# An antibody Fv against a PPPDE domain protein

We begin with an antibody Fv whose heavy and light chain loops rest across the strands, loops and a helix of a PPPDE domain-containing protein from Orbiliaceae. Nothing here is measured: structures and binding effects alike are computed.

The target: MTSSISLIIYNGGLFKDHWSLFIPTIGEDIGYRLHATGDLRTGFEFELIERYDLENTNRRHTKQFLSEITDVDRVIQVARQTPTPGPSLRSTSYDGPKVRLYQQRNCQDWVIDVLEALESEELVQAGTRSQVKTQS

The starting design: VH: QVQLVQSGAEVKKPGASVKVSCKASGYTFTDSSVNWMRQAPGQGLEWMGWIYSDESQTKYADKFQGRVTFTLDTSISTAYMELSRLRSDDTAVYYCARPGGLYIGLGYWGQGTLVTVSS VL: DVVMTQSPLSLPVTLGQPASISCRSSQSVVNNLGYNMLHWYLQKPGQSPQLLIYKASDRLSGVPDRFSGSGSGTDFTLKISRVEAEDVGVYYCMQYNKIPDTFGQGTKLEIK

The two are predicted to dock like this:
Amino acid sequence: MTSSISLIIYNGGLFKDHWSLFIPTIGEDIGYRLHATGDLRTGFEFELIERYDLENTNRRHTKQFLSEITDVDRVIQVARQTPTPGPSLRSTSYDGPKVRLYQQRNCQDWVIDVLEALESEELVQAGTRSQVKTQS
Amino acid sequence: QVQLVQSGAEVKKPGASVKVSCKASGYTFTDSSVNWMRQAPGQGLEWMGWIYSDESQTKYADKFQGRVTFTLDTSISTAYMELSRLRSDDTAVYYCARPGGLYIGLGYWGQGTLVTVSS
Amino acid sequence: DVVMTQSPLSLPVTLGQPASISCRSSQSVVNNLGYNMLHWYLQKPGQSPQLLIYKASDRLSGVPDRFSGSGSGTDFTLKISRVEAEDVGVYYCMQYNKIPDTFGQGTKLEIK
């Protein structure tokens, strides 16, 4: 049985867009949403939403097909095992080293890391990771 | 161990509203939907809808659209179901539940909250 | 909506004898991944429903192996190989493939 994985891009306005991965389970618009949730100050954590409804969100978004997939369980496992970014933005009262902007990792970087891992295990089509480029 | 503990029984008059709480423990509250079902006396189970913490995304069964509201308070890991304009046929045990894992369906259920609507 | 139809609705059984419950859906419950999203619950007297079988045939951890599920597409069966006193209650099938989630009418299993 063949399914798909897509990138969902939520408009960030003045900030970088938020990214998530989407695997449909009911029709084309309801399914698993996988992302790293959080922010640069607190760090990010993996979240999977089982029956996320793309048509029932108030957030402006676009959907980009990435690849067909056949082993959905392994894809989810790889995503769950992929480290999420830790905190990288510190308060102004902290006098220690600051992480530079180009070194700060966010939810987009997590998606890239997941796609690299999926491609290395041949769980997605070759070239899937190169379809997307983070906002630097 | 996953637990869902619901608020106690309620008696209401027709036209009133009821708000049932469902406190979760034993898992990361934001990782799963909270689903609501009800069971009228001597009847089967009826799905009312779900809520996720992300964007407070809700889905309501058509029958309840316009009368039911689901909310969350993530700071205390608690979901709420509010049903308005109560009628006598809303008398039921109301359950919250969450999925048991991928593909498993509704694996964890609260103990139920009896709501009685009588004049 | 997917209509779930159970039979029988009342099932008196002698202790130690087998029991069989049928569930039929008005539409296929096979999801995009090819899984039968058909689940079986037991509601014991005075309790909330408890999941027994998911994906038509997979037993939840801790469920005795005398419970087995089978079927695909629209026709499903729950079997209890040897009924015990603790098996008394109402059994529901539920489809978890289409929204709204829907349940069968229930089958009340009693010891005669």

Binder residues carry the prefix H: or L:, for heavy or light chain, and target residues carry none. Numbering is sequential along each chain, without an antibody scheme.

CDR-H2 makes three salt bridges: H:D54 to R33, H:E55 to R59 and H:K59 to D53. R51 lies against H:W50, H:Y52 and L:Y96 and pairs with L:D101. In CDR-H3, H:L102 and H:Y103 lean on Y32, while CDR-L1 holds the backbone around T25.

## Around CDR-H2 and CDR-L1

Our first mutant is H:G101P + L:G34S. Set against the start, it is predicted to bind about the same. The proline has no lasting contact where glycine brushed E50, and the serine settles against M1. Small packing gains and losses elsewhere may cancel out.

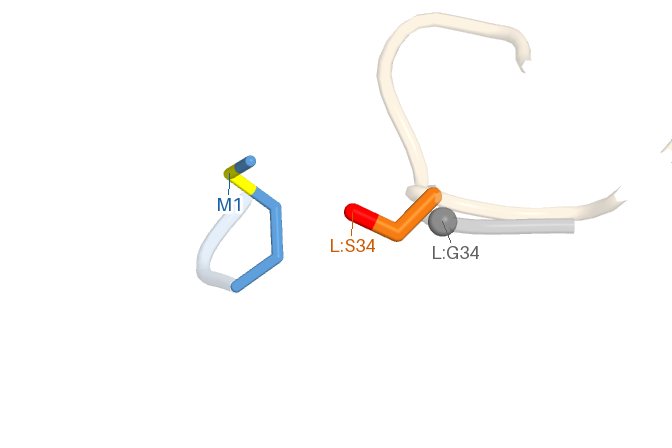
L:G34S beside M1, with the old side chain in gray, the new in orange and the target in blue. The close-ups each come from a single predicted structure, whose polar contacts are dashed; only those that persist from model to model count as bonds in the text.

H:D31E + H:D54L seems to leave predicted affinity intact. H:31 no longer crowds the like-charged E47, but leucine gives up the salt bridge to R33. Perhaps the relief offsets the loss.

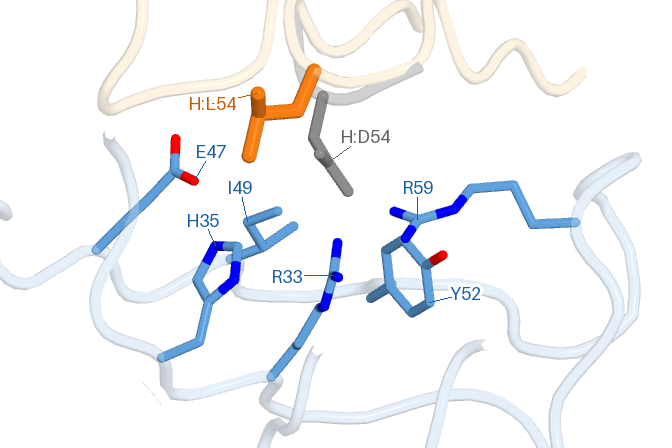
H:D54L with R33, E47 and I49.

With H:D31L + H:Y52N in place, the binder is expected to match the start. Leucine removes the repulsion with E47 but finds no partner. Asparagine only grazes the stretch where tyrosine packed and hydrogen-bonded to the E50 and R51 backbone, so that ring appears dispensable.

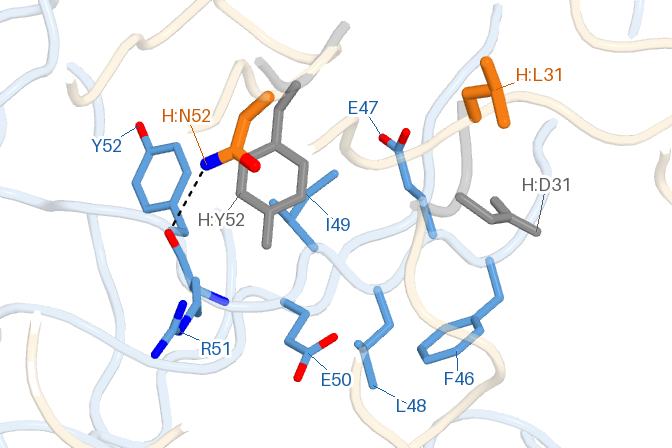
H:D31L and H:Y52N along target residues F46 to Y52.

The binder with H:T58Y + L:L33V should, by computation, bind about as avidly as the start. H:58 bonds to N56 through its backbone, which tyrosine preserves. Valine keeps V72 but loses T25, and H:E55 lets go of T57 and R59. The contacts don't explain why this costs so little. We keep the starting design.

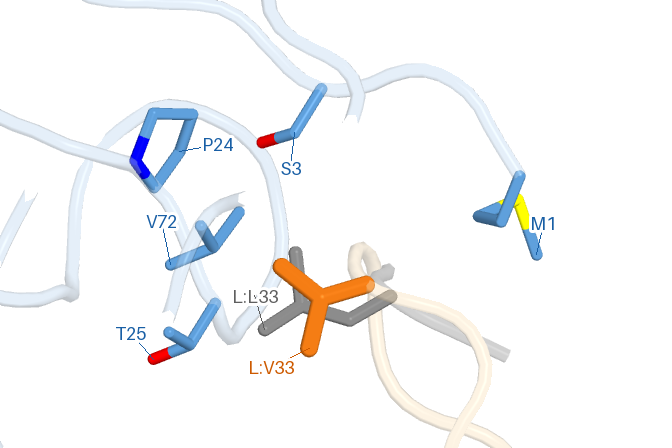
L:L33V with T25 and V72.

So, H:D54R + L:L33R versus the start: predicted binding is far weaker. The mutant cannot be placed reliably, so we can only infer why. One arginine would face the positive R33, formerly a salt bridge partner, and the other would bring charge beside the nonpolar V72.

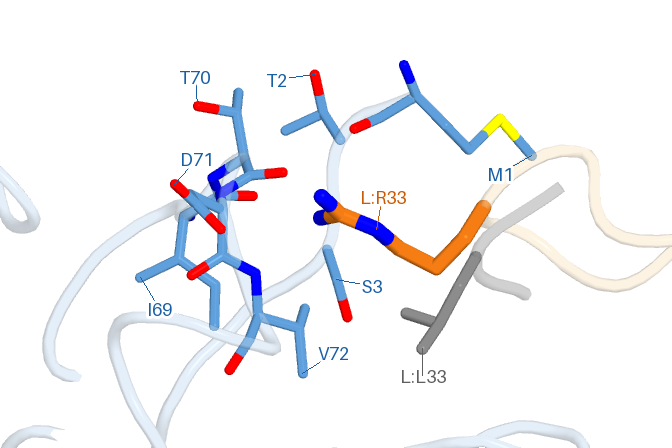
L:L33R laid onto the earlier pose, near M1, D71 and V72.

## Along the stretch from F46 to R51

H:Y52N + L:L60F seems to enhance predicted affinity. Asparagine keeps only the packing against I49, but CDR-H1 now engages: H:T30 and H:D31 hydrogen-bond to the L48 backbone, and H:D31 leaves E47 and rests on I49. The smaller side chain may let that loop settle. L:60 has no stable target contact before or after, yet H:Y52N only tied when paired with H:D31L, so neither edit earns sole credit. Both carry forward in the best design so far.

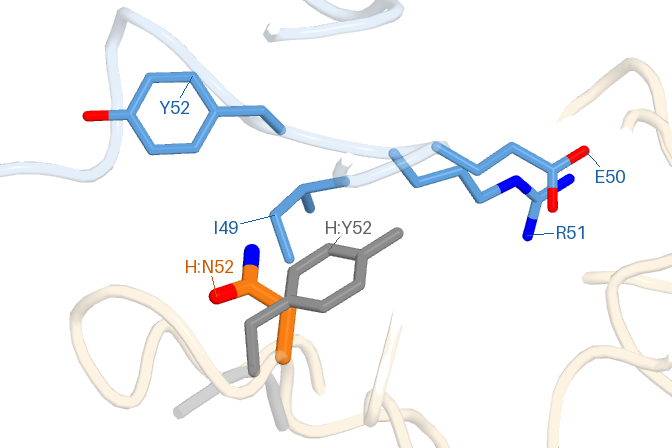
H:Y52N with I49, E50 and R51.

With H:N52F + L:D101K in place, the binder is predicted to fall far short of the best design so far. No dependable pose emerges. Lysine would turn the salt bridge with R51 into repulsion, a likely cause, though the phenylalanine near I49 may contribute.

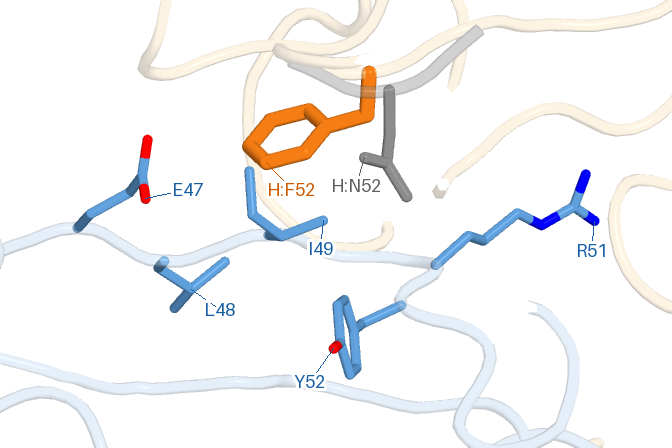
H:N52F laid onto the earlier pose, near I49 and R51.

The mutant H:N52H + H:D54V is expected to bind less avidly than the best design so far. Histidine recovers the bonds to the E50 and R51 backbone that tyrosine once made. Valine stays on I49 but cannot pair with R33, and H:D31 loses its backbone bond to L48. Those losses apparently weigh more.

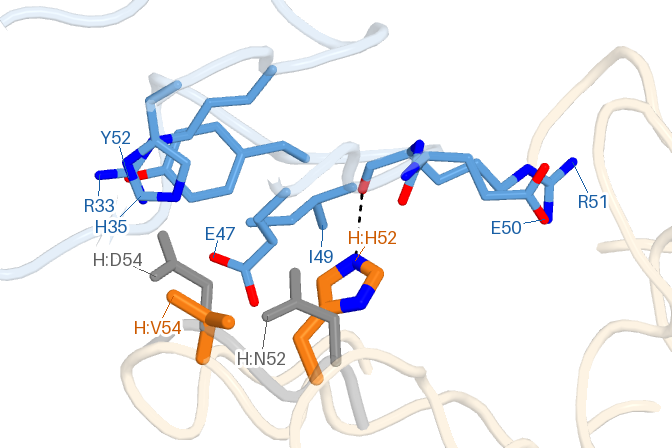
H:N52H and H:D54V with R33, I49, E50 and R51.

Now H:T30N + L:Y96V versus the best design so far: modelled binding is weaker. Threonine lay against F46 and E47 and bonded to L48, whereas asparagine merely skims them. Valine gives up tyrosine's packing and hydrogen bonds at E50 and R51. Either loss could be responsible.

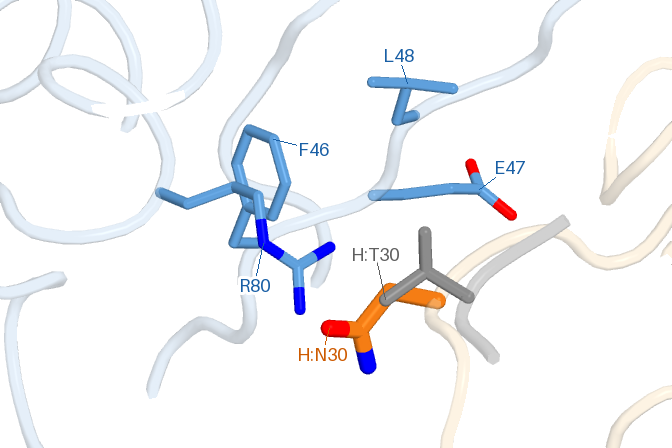
H:T30N with F46, E47 and L48.

## The CDR3 loops and their neighbors

H:L102H + L:Y35H seems to diminish predicted affinity sharply. At H:102, histidine keeps Y32 and I76 but loses L48, and may be too polar for this greasy patch. At L:35, the shorter ring loses the hydrogen bond to D73. CDR-H1 also releases L48 and I49.

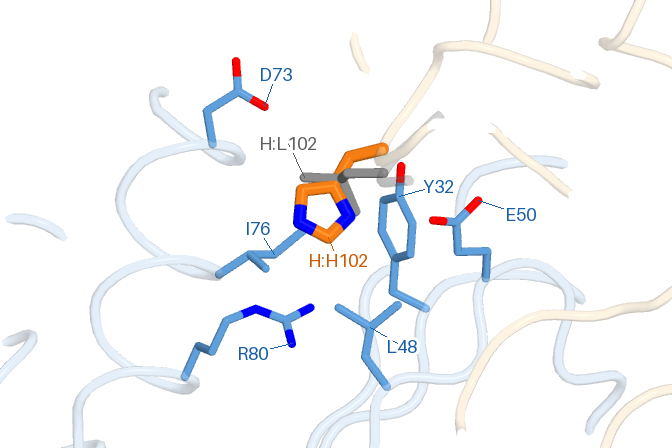
H:L102H with Y32, L48 and I76.

With H:D54P + L:Y96F in place, the binder is computed to underperform the best design so far by a wide margin. Proline forfeits the R33 salt bridge and may strain its loop. Phenylalanine still holds R51 but, lacking the hydroxyl, loses E50. Again CDR-H1 comes away from L48 and I49.

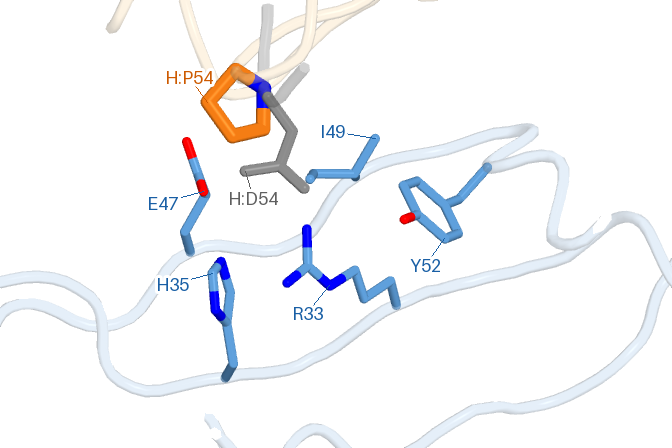
H:D54P with R33, E47 and I49.

The binder with L:N97M + L:D101E is predicted to bind far less avidly than the best design so far. Its pose is too uncertain to read. L:N97 only brushed the target, while L:D101 paired with R51. Since glutamate keeps the charge, the trouble may be its extra length or the methionine's bulk.

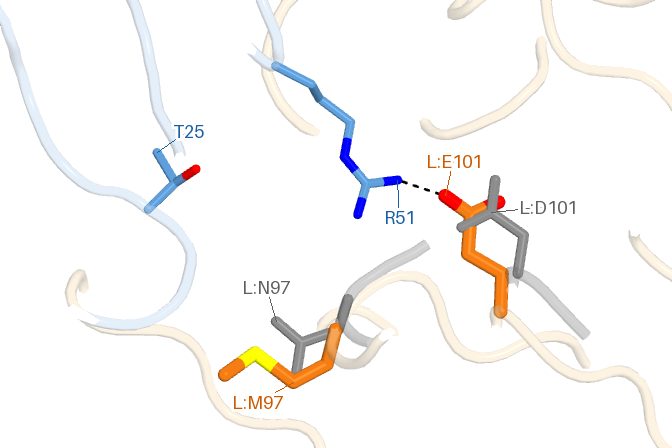
L:N97M and L:D101E with T25 and R51.

So, H:D54H + L:G34V versus the best design so far: computed binding is much weaker. Histidine trades the R33 salt bridge for a hydrogen bond and packing, and valine leans on M1. These gains seem not to cover the lost charge pair and the loss of CDR-H1's hold on L48 and I49.

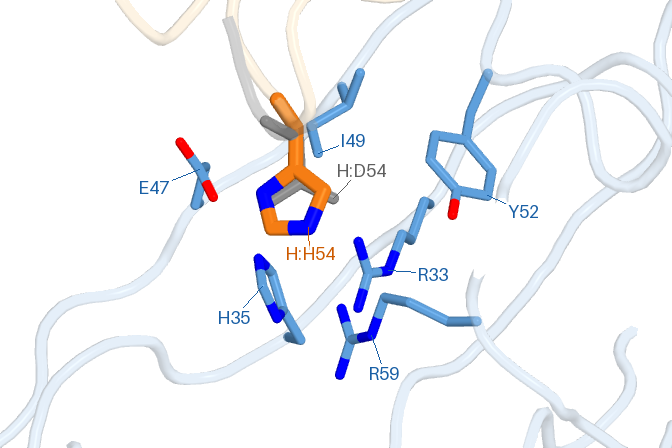
H:D54H with R33 and I49.

H:T30D + H:Y103G seems to raise predicted affinity above the best design so far. Aspartate loses threonine's bond to the L48 backbone, but rests on F46 and L48 and forms a salt bridge with R80. Glycine surrenders tyrosine's contacts with Y32 and D73, and its backbone bonds to E50. The new charge pair, a more pliable CDR-H3, or both may explain the gain. We keep both edits.

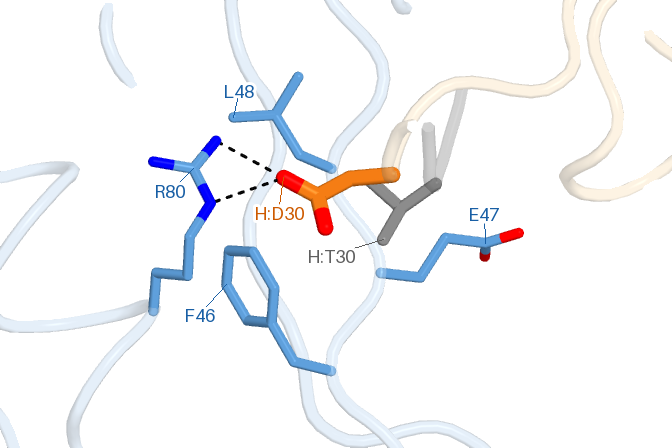
H:T30D with F46, L48 and R80.

## The whole interface

The best design overall carries H:T30D + H:Y52N + H:Y103G + L:L60F. It is predicted to bind far better than the start, with a confidently modelled interface.

Its sequence: VH: QVQLVQSGAEVKKPGASVKVSCKASGYTFDDSSVNWMRQAPGQGLEWMGWINSDESQTKYADKFQGRVTFTLDTSISTAYMELSRLRSDDTAVYYCARPGGLGIGLGYWGQGTLVTVSS VL: DVVMTQSPLSLPVTLGQPASISCRSSQSVVNNLGYNMLHWYLQKPGQSPQLLIYKASDRFSGVPDRFSGSGSGTDFTLKISRVEAEDVGVYYCMQYNKIPDTFGQGTKLEIK

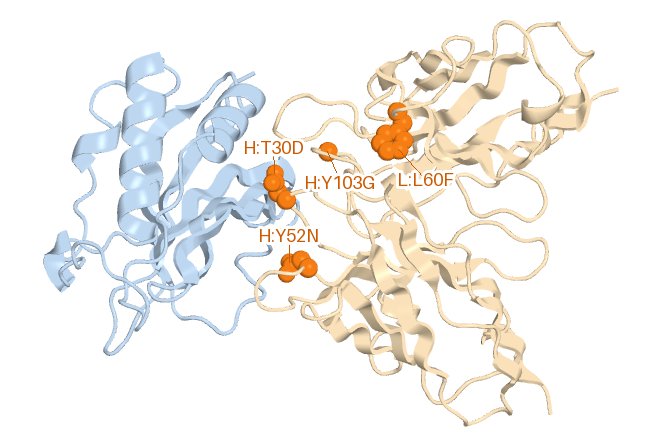
The final complex, with the target pale blue, the binder pale orange and the changed side chains as orange spheres.

What does this target want? The predictions favor acidic side chains facing its arginines: H:D30 at R80, H:D54 at R33, H:E55 at R59 and L:D101 at R51. The R33 and R59 bridges are each lost in an early mutant that ties, so neither looks essential in every setting.

They also favor aromatic H:W50 and L:Y96 against R51, nonpolar H:L102 among Y32, L48 and I76, and the hydroxyl of L:Y35 at D73, with the amides H:Q57 and L:N32 bonding to target backbone. Smaller residues at H:52 and H:103 accompany the gains, with CDR-H1 lying along L48 and I49.

They disfavor positive charge opposite R33 or R51, replacing H:D54 once CDR-H1 is engaged, and disturbing CDR-L3 around R51. Because every mutant carries a pair of edits, each preference for a single position remains an inference.